Researcher: How does a small helical binder grip a surface where isoleucines and aromatic rings lie among carboxylates and lysines? Covering the oily groups is favorable, but burying a charge without a partner is costly. The target is a bacterial four helix bundle protein, and the binder has 77 residues.

Target: MAGLSELEIYKIAVDLSENGWIIYEGLPKTHKYHIGDQVLRSLDSIAANIAEGYGRYHYKDSLRFYYNARGSLWEAKFWIETLNKRNLIIKDFYNPTLQMIEKEGVKLNNFINSIKRIL

Starting binder: DWRELVRAAYRALQSPDPSEETLEALASAAKQSLEEVDAAAASGSSSDSESTRKRKRRLLKIAHKRLTKLLRRVRRQ

Modeller: The binder approaches with helices 1 and 3. Every structure and every shift in binding here is a prediction, not a measurement. Each mutant is built on, and compared with, the best design so far, the incumbent. Edits always refer to the binder.

Researcher: What does p.Arg7Val/p.Arg55Asn/p.Arg66Leu do?

Modeller: It far outperforms the start in silico and becomes the incumbent. Val7 keeps target Ile22 and trades Trp21 for Glu25. Asn55 gives up salt bridges to target Asp15 and Glu18, keeps the hydrogen bond to Asn19 and reaches Met100. Leu66 rests against target Asp92, replacing a salt bridge. Shorter side chains may fit these sites better, though no single edit can take the credit.

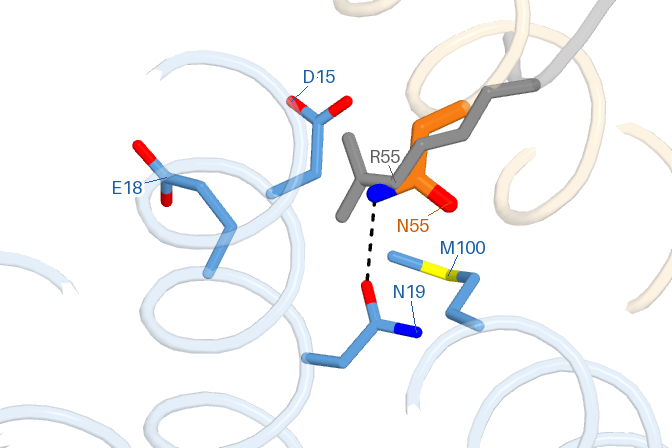
The p.Arg55Asn edit, old side chain gray and new orange, with target Asp15, Glu18, Asn19 and Met100 in blue. Dashes in these pictures mark polar contacts in a single prediction; the text goes by what most predictions agree on, which may be fewer bonds.

Researcher: And p.Arg3Tyr/p.Leu13Tyr?

Modeller: That mutant is predicted to diminish binding sharply. In the incumbent, Arg3 pairs with target Glu18 and Leu13 lies against target Ile90. The mutant cannot be placed reliably, so crowding by the rings is only a guess.

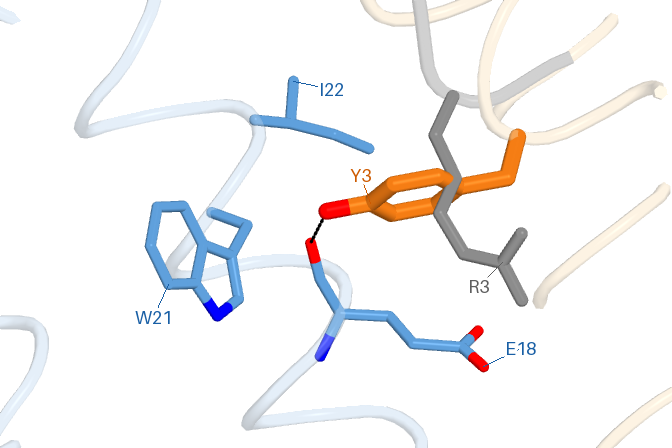
The p.Arg3Tyr edit beside target Glu18, Trp21 and Ile22.

Researcher: How about p.Arg3Gln/p.Arg11Lys/p.Arg58Met?

Modeller: It is about level by the score, so the incumbent stays. Gln3 hydrogen-bonds to target Glu18 in place of a salt bridge. Binder Lys11 only grazes target Glu25, which arginine holds by both side chain and backbone. Met58 keeps the contact with target Pro96. Those salt bridges seem dispensable in this combination.

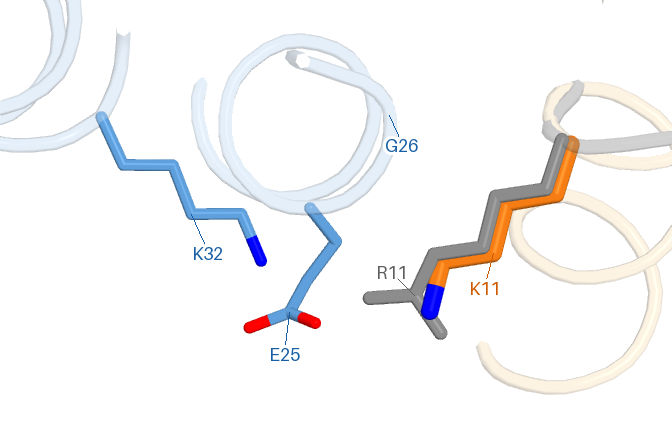
The p.Arg11Lys edit near target Glu25, Gly26 and Lys32.

Researcher: What happens with p.Ser51Gly/p.Asn55Ser?

Modeller: It underperforms badly in silico. Ser51 and Asn55 hydrogen-bond to target Asp15 and Asn19, respectively. Glycine has no hydroxyl and tends to loosen helices, and serine may be too short at 55, but there is no dependable model of the complex to confirm this.

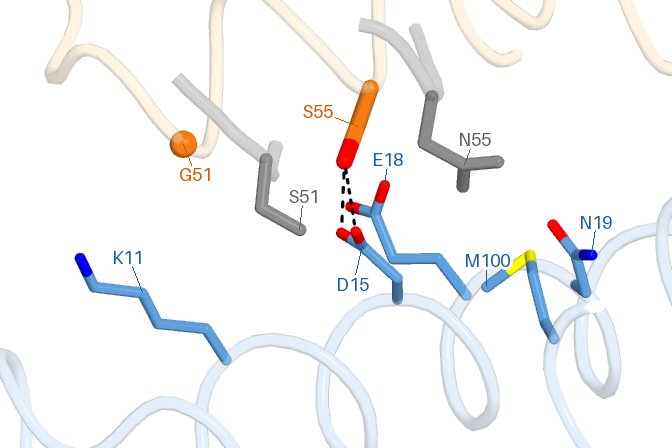
The p.Ser51Gly/p.Asn55Ser edits with target Lys11, Asp15 and Asn19.

Researcher: And p.Val6Trp/p.Leu13Phe/p.Ser49Trp?

Modeller: Together they are predicted to destabilize the complex greatly. Trp6 adds target Ile90 to valine's partners, Phe13 stays on Ile90, and Trp49, in a loop, spreads over target Ser5, Tyr10, Lys11 and Val14. Meanwhile binder Ile62 loses target Phe93, and binder Gln14 loses Ile90. The added bulk may displace useful packing.

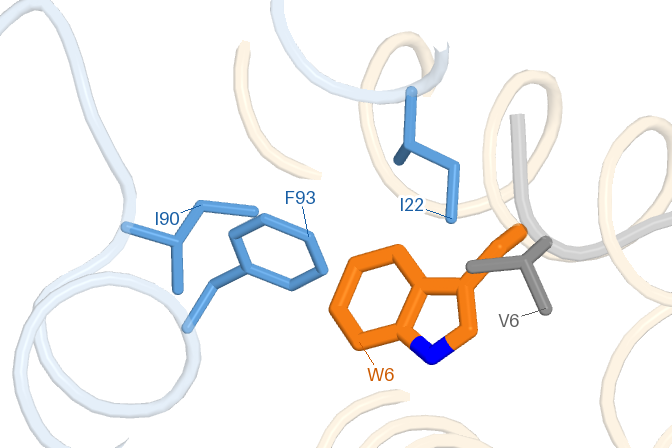
The p.Val6Trp edit among target Ile22, Ile90 and Phe93.

Researcher: Where does p.Gln14Met/p.Ser43Ala land?

Modeller: It is superior by the score, and both edits carry forward. Met14 touches target Ile90 as glutamine does, and a thioether plausibly suits that hydrocarbon better than an amide. Ala43 has no lasting target contact but may steady helix 2. Their contributions cannot be separated.

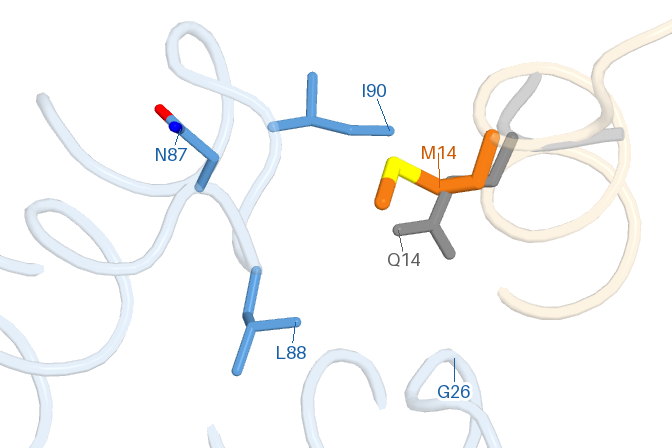
The p.Gln14Met edit near target Gly26, Leu88 and Ile90.

Researcher: What of p.Val7Leu/p.Leu13Phe?

Modeller: It is far inferior by the score. Leu7 gains target Trp21 but leaves Ile22, while Phe13 keeps leucine's partner, target Ile90. Binder Leu66 also shifts from target Asp92 to Ile90. Either larger side chain could be disturbing how the helices sit.

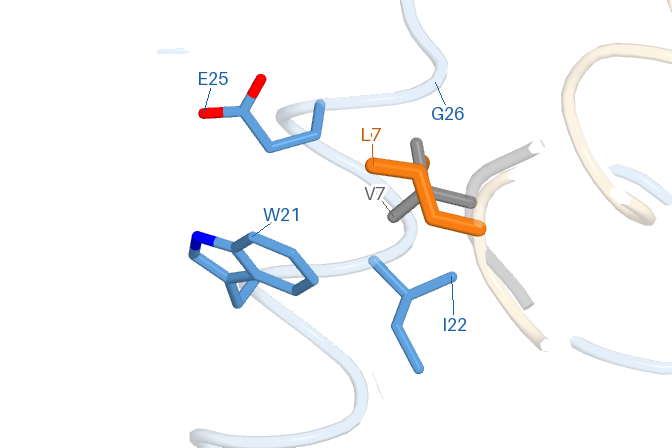
The p.Val7Leu edit with target Trp21, Ile22 and Glu25.

Researcher: And p.Ser51Thr/p.Lys65Arg/p.Leu66Lys?

Modeller: These edits are predicted to diminish binding greatly. Thr51 still touches target Lys11 but lacks serine's hydrogen bond to Asp15. Arg65 preserves the salt bridge to target Asp92, and Lys66 the packing against it. The missing hydrogen bond is a plausible cause, though not an isolated one.

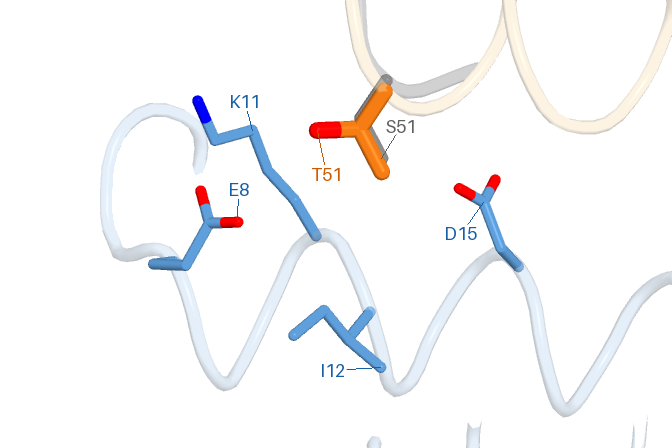
The p.Ser51Thr edit beside target Lys11, Ile12 and Asp15.

Researcher: How does p.Arg3Met/p.Arg11Pro/p.Asn55Tyr fare?

Modeller: In silico it underperforms severely, and its placement is uncertain. It removes the arginines paired with target Glu18 and Glu25, and the amide bonded to Asn19. Proline, lacking a backbone NH, may also disrupt helix 1.

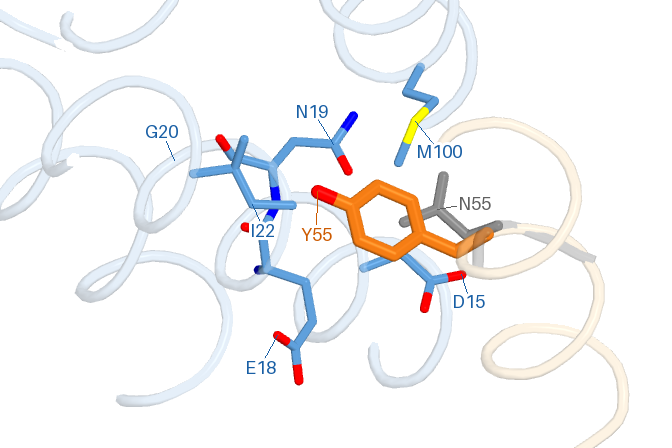
The p.Asn55Tyr edit, laid onto the incumbent's pose, near target Asp15, Asn19 and Met100.

Researcher: What about p.Val6Met/p.Ser51Gln/p.Arg58Thr?

Modeller: This mutant is predicted to boost binding and becomes the incumbent. Gln51 keeps target Lys11 and Asp15, adding packing against Ile12 and a hydrogen bond to Lys103. Met6 retains target Ile22 and Phe93, and Thr58 retains target Pro96. Binder Tyr10 also regains target Ile22 and Ile23. Glutamine's longer reach may matter, but the edits share the credit.

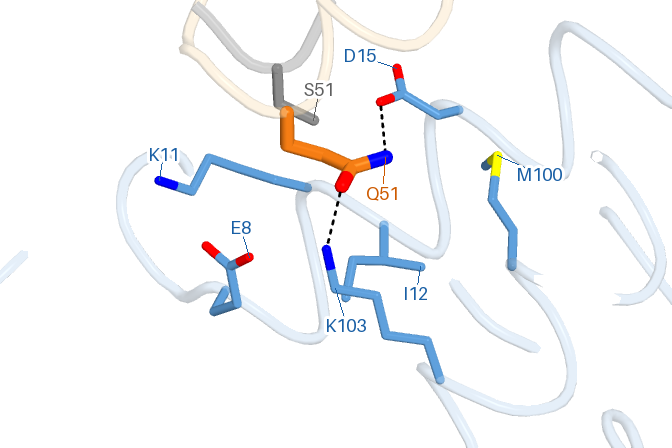
The p.Ser51Gln edit among target Lys11, Ile12, Asp15 and Lys103.

Researcher: And p.Tyr10Ile/p.Ala63Pro?

Modeller: The pair is predicted to destabilize the complex severely. Binder Tyr10 spans target Ile22, Ile23, Gly26, Ile90 and Phe93 and hydrogen-bonds to the Ile90 backbone, whereas isoleucine keeps only the Ile90 packing. Pro63 loses alanine's faint touch on Phe93 and may bend helix 3, where Lys65 loses its salt bridge to target Asp92. Either edit could be responsible.

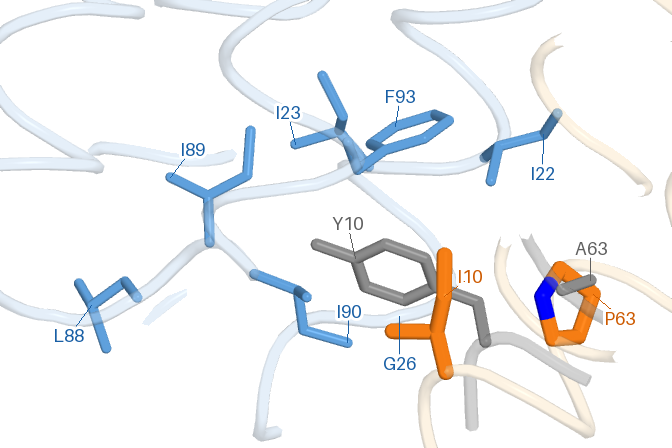
The p.Tyr10Ile/p.Ala63Pro edits with target Ile22, Ile23, Ile90 and Phe93.

Researcher: What comes of p.Arg11Gln/p.Met14Asp/p.Ala30Ser?

Modeller: By the score it is much inferior. Gln11 keeps the hydrogen bond to the backbone of target Glu25 but loses the salt bridge. Asp14 leaves target Ile90 and merely brushes Gly26, probably because a short carboxylate suits that oily spot poorly. Position 30 stays outside the interface.

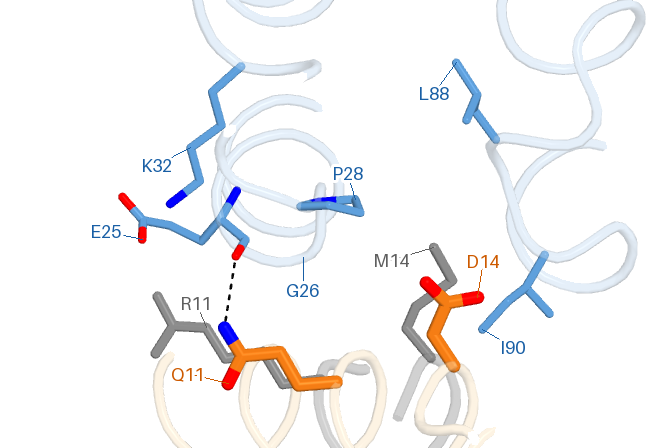
The p.Arg11Gln/p.Met14Asp edits near target Glu25, Gly26 and Ile90.

Researcher: And p.Val7Glu/p.Gln51Asp?

Modeller: It underperforms by a wide margin in silico. Glu7 gains a hydrogen bond to target Trp21 but lies against Glu25. Asp51 loses glutamine's bonds to target Asp15 and Lys103 and sits near Glu8. Repulsion between acids is plausible at both sites.

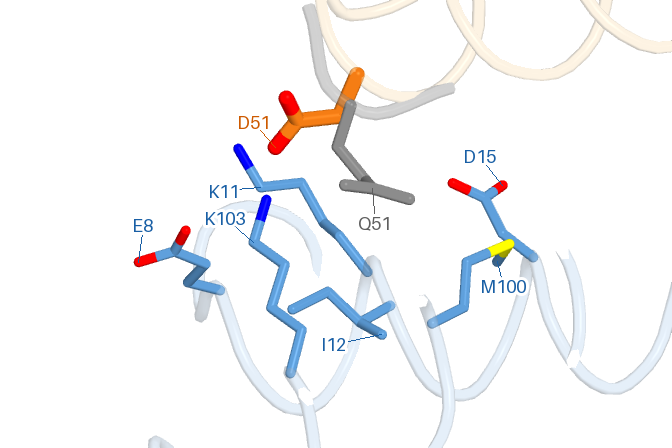
The p.Gln51Asp edit with target Glu8, Asp15 and Lys103.

Researcher: How about p.Met6Tyr/p.Met14Ser/p.Gln51Tyr?

Modeller: That combination is predicted to diminish binding steeply, and no trustworthy bound arrangement emerges. It replaces the methionines covering target Ile22, Phe93 and Ile90, along with the glutamine linking Asp15 and Lys103. The rings may be too bulky and serine too small, but that is conjecture.

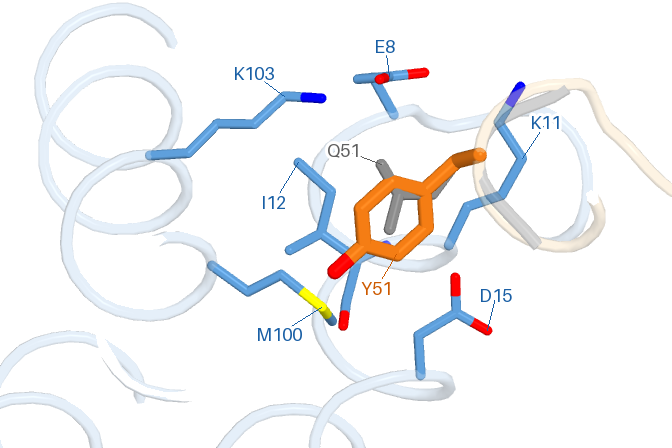
The p.Gln51Tyr edit, laid onto the incumbent's pose, near target Ile12, Asp15 and Lys103.

Researcher: What does p.Met14Gln/p.Gln51Ser/p.Asn55Arg give?

Modeller: A mutant far inferior by the score. All three edits restore starting residues. Arg55 recovers salt bridges to target Asp15 and Glu18, and Gln14 still meets target Ile90. However, Ser51 has no steady partner, and binder Thr52 loses its backbone hydrogen bond to Asp15. The long arginine may hold this end of helix 3 away from the target.

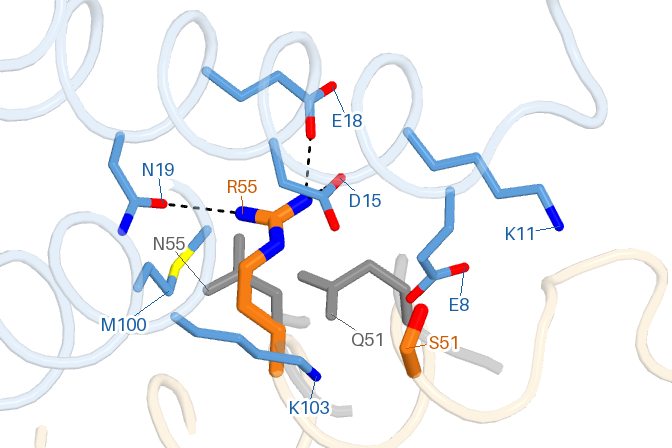
The p.Gln51Ser/p.Asn55Arg edits beside target Asp15, Glu18, Asn19 and Lys103.

Researcher: And p.Tyr10Glu/p.Met14Tyr?

Modeller: It is predicted to destabilize the complex strongly. A carboxylate replaces the ring lying between target Ile22 and Phe93, and tyrosine replaces the methionine on Ile90. Burying that charge would probably be costly, though the mutant's position is too uncertain to assign contacts.

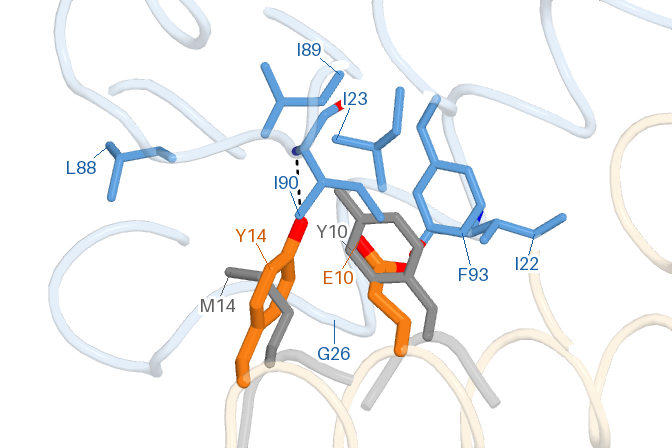
The p.Tyr10Glu/p.Met14Tyr edits with target Ile22, Gly26, Ile90 and Phe93.

Researcher: What about p.Glu35Asp/p.Leu60Phe/p.His64Phe?

Modeller: Predicted binding is essentially unchanged, and the incumbent stays. None of these positions touches the target steadily before or after, which probably explains the tolerance.

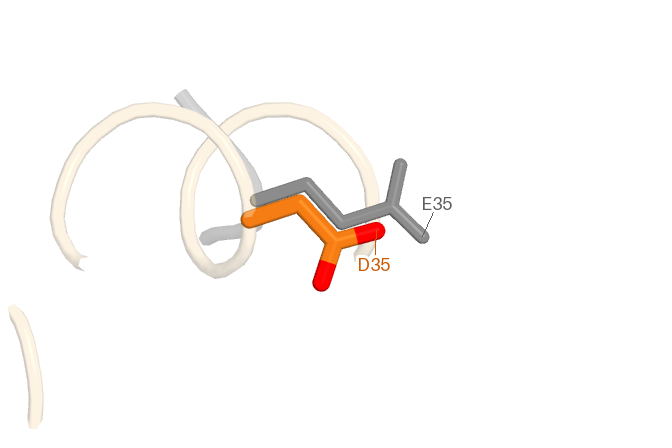
The p.Glu35Asp edit, with no target residue close enough to draw.

Researcher: And p.Met6Ile/p.Gln51Trp/p.Asn55Ser?

Modeller: It underperforms heavily in silico and yields no reliable pose. Isoleucine brings a branched shape to methionine's place on target Ile22 and Phe93. Tryptophan and serine may fail to reproduce the amides' hydrogen bonds to target Asp15, Lys103 and Asn19, but the cause remains unresolved.

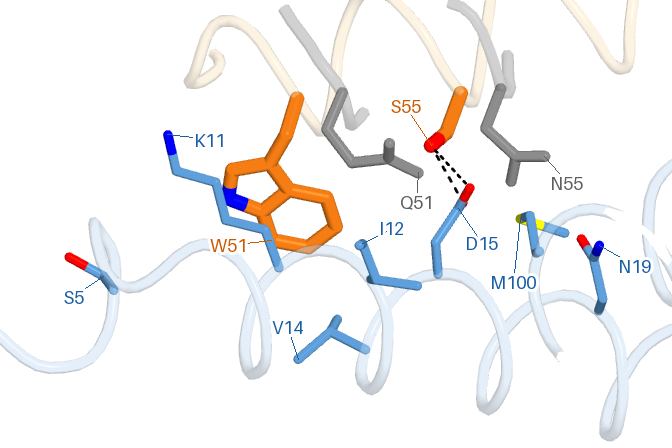
The p.Gln51Trp/p.Asn55Ser edits near target Lys11, Ile12, Asp15 and Asn19.

Researcher: Which design stands best overall?

Modeller: The incumbent carrying p.Val6Met/p.Arg7Val/p.Gln14Met/p.Ser43Ala/p.Ser51Gln/p.Arg55Asn/p.Arg58Thr/p.Arg66Leu. It far outperforms the start in silico, and its interface is modelled with confidence.

Final binder: DWRELMVAAYRALMSPDPSEETLEALASAAKQSLEEVDAAAAAGSSSDSEQTRKNKRTLLKIAHKLLTKLLRRVRRQ

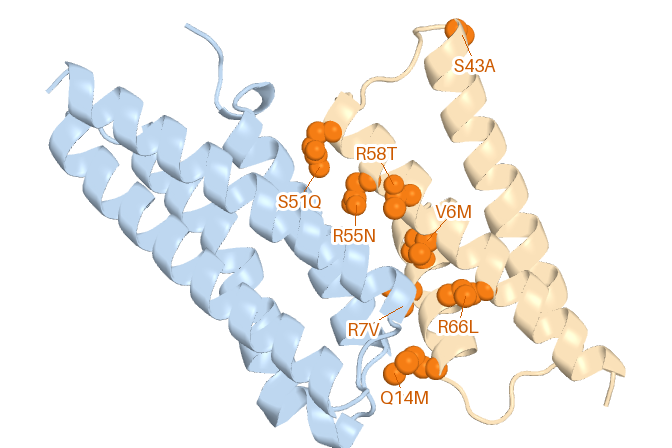
The whole final complex, target pale blue and binder pale orange, with side chains that differ from the start as orange spheres.

Researcher: So what does this target want from a binder?

Modeller: Every mutant combines edits, so preferences at single positions are inferences. On helix 1, the predictions favor hydrophobic cover for target Ile22, Ile23, Ile90 and Phe93. Binder Tyr10 is central, offering a broad ring and a hydrogen bond to the target backbone. Around it belong flexible methionines at 6 and 14, a compact valine at 7 and leucine at 13. Binder Arg3 and Arg11 pair with target glutamates but appear replaceable by glutamine and lysine.

On helix 3, the predictions favor neutral amides: Gln51 between target Asp15 and Lys103, and Asn55 against target Asn19. Farther along, binder Leu59 and Ile62 cover target Phe93, while binder Lys65 and Leu66 meet target Asp92.

The predictions argue against aromatic replacements at binder positions 6, 13, 14, 51 and 55, acids at 7, 10, 14 and 51, serine at 55, and prolines within the contacting helices. A close fit appears to count for more here than extra bulk or extra salt bridges.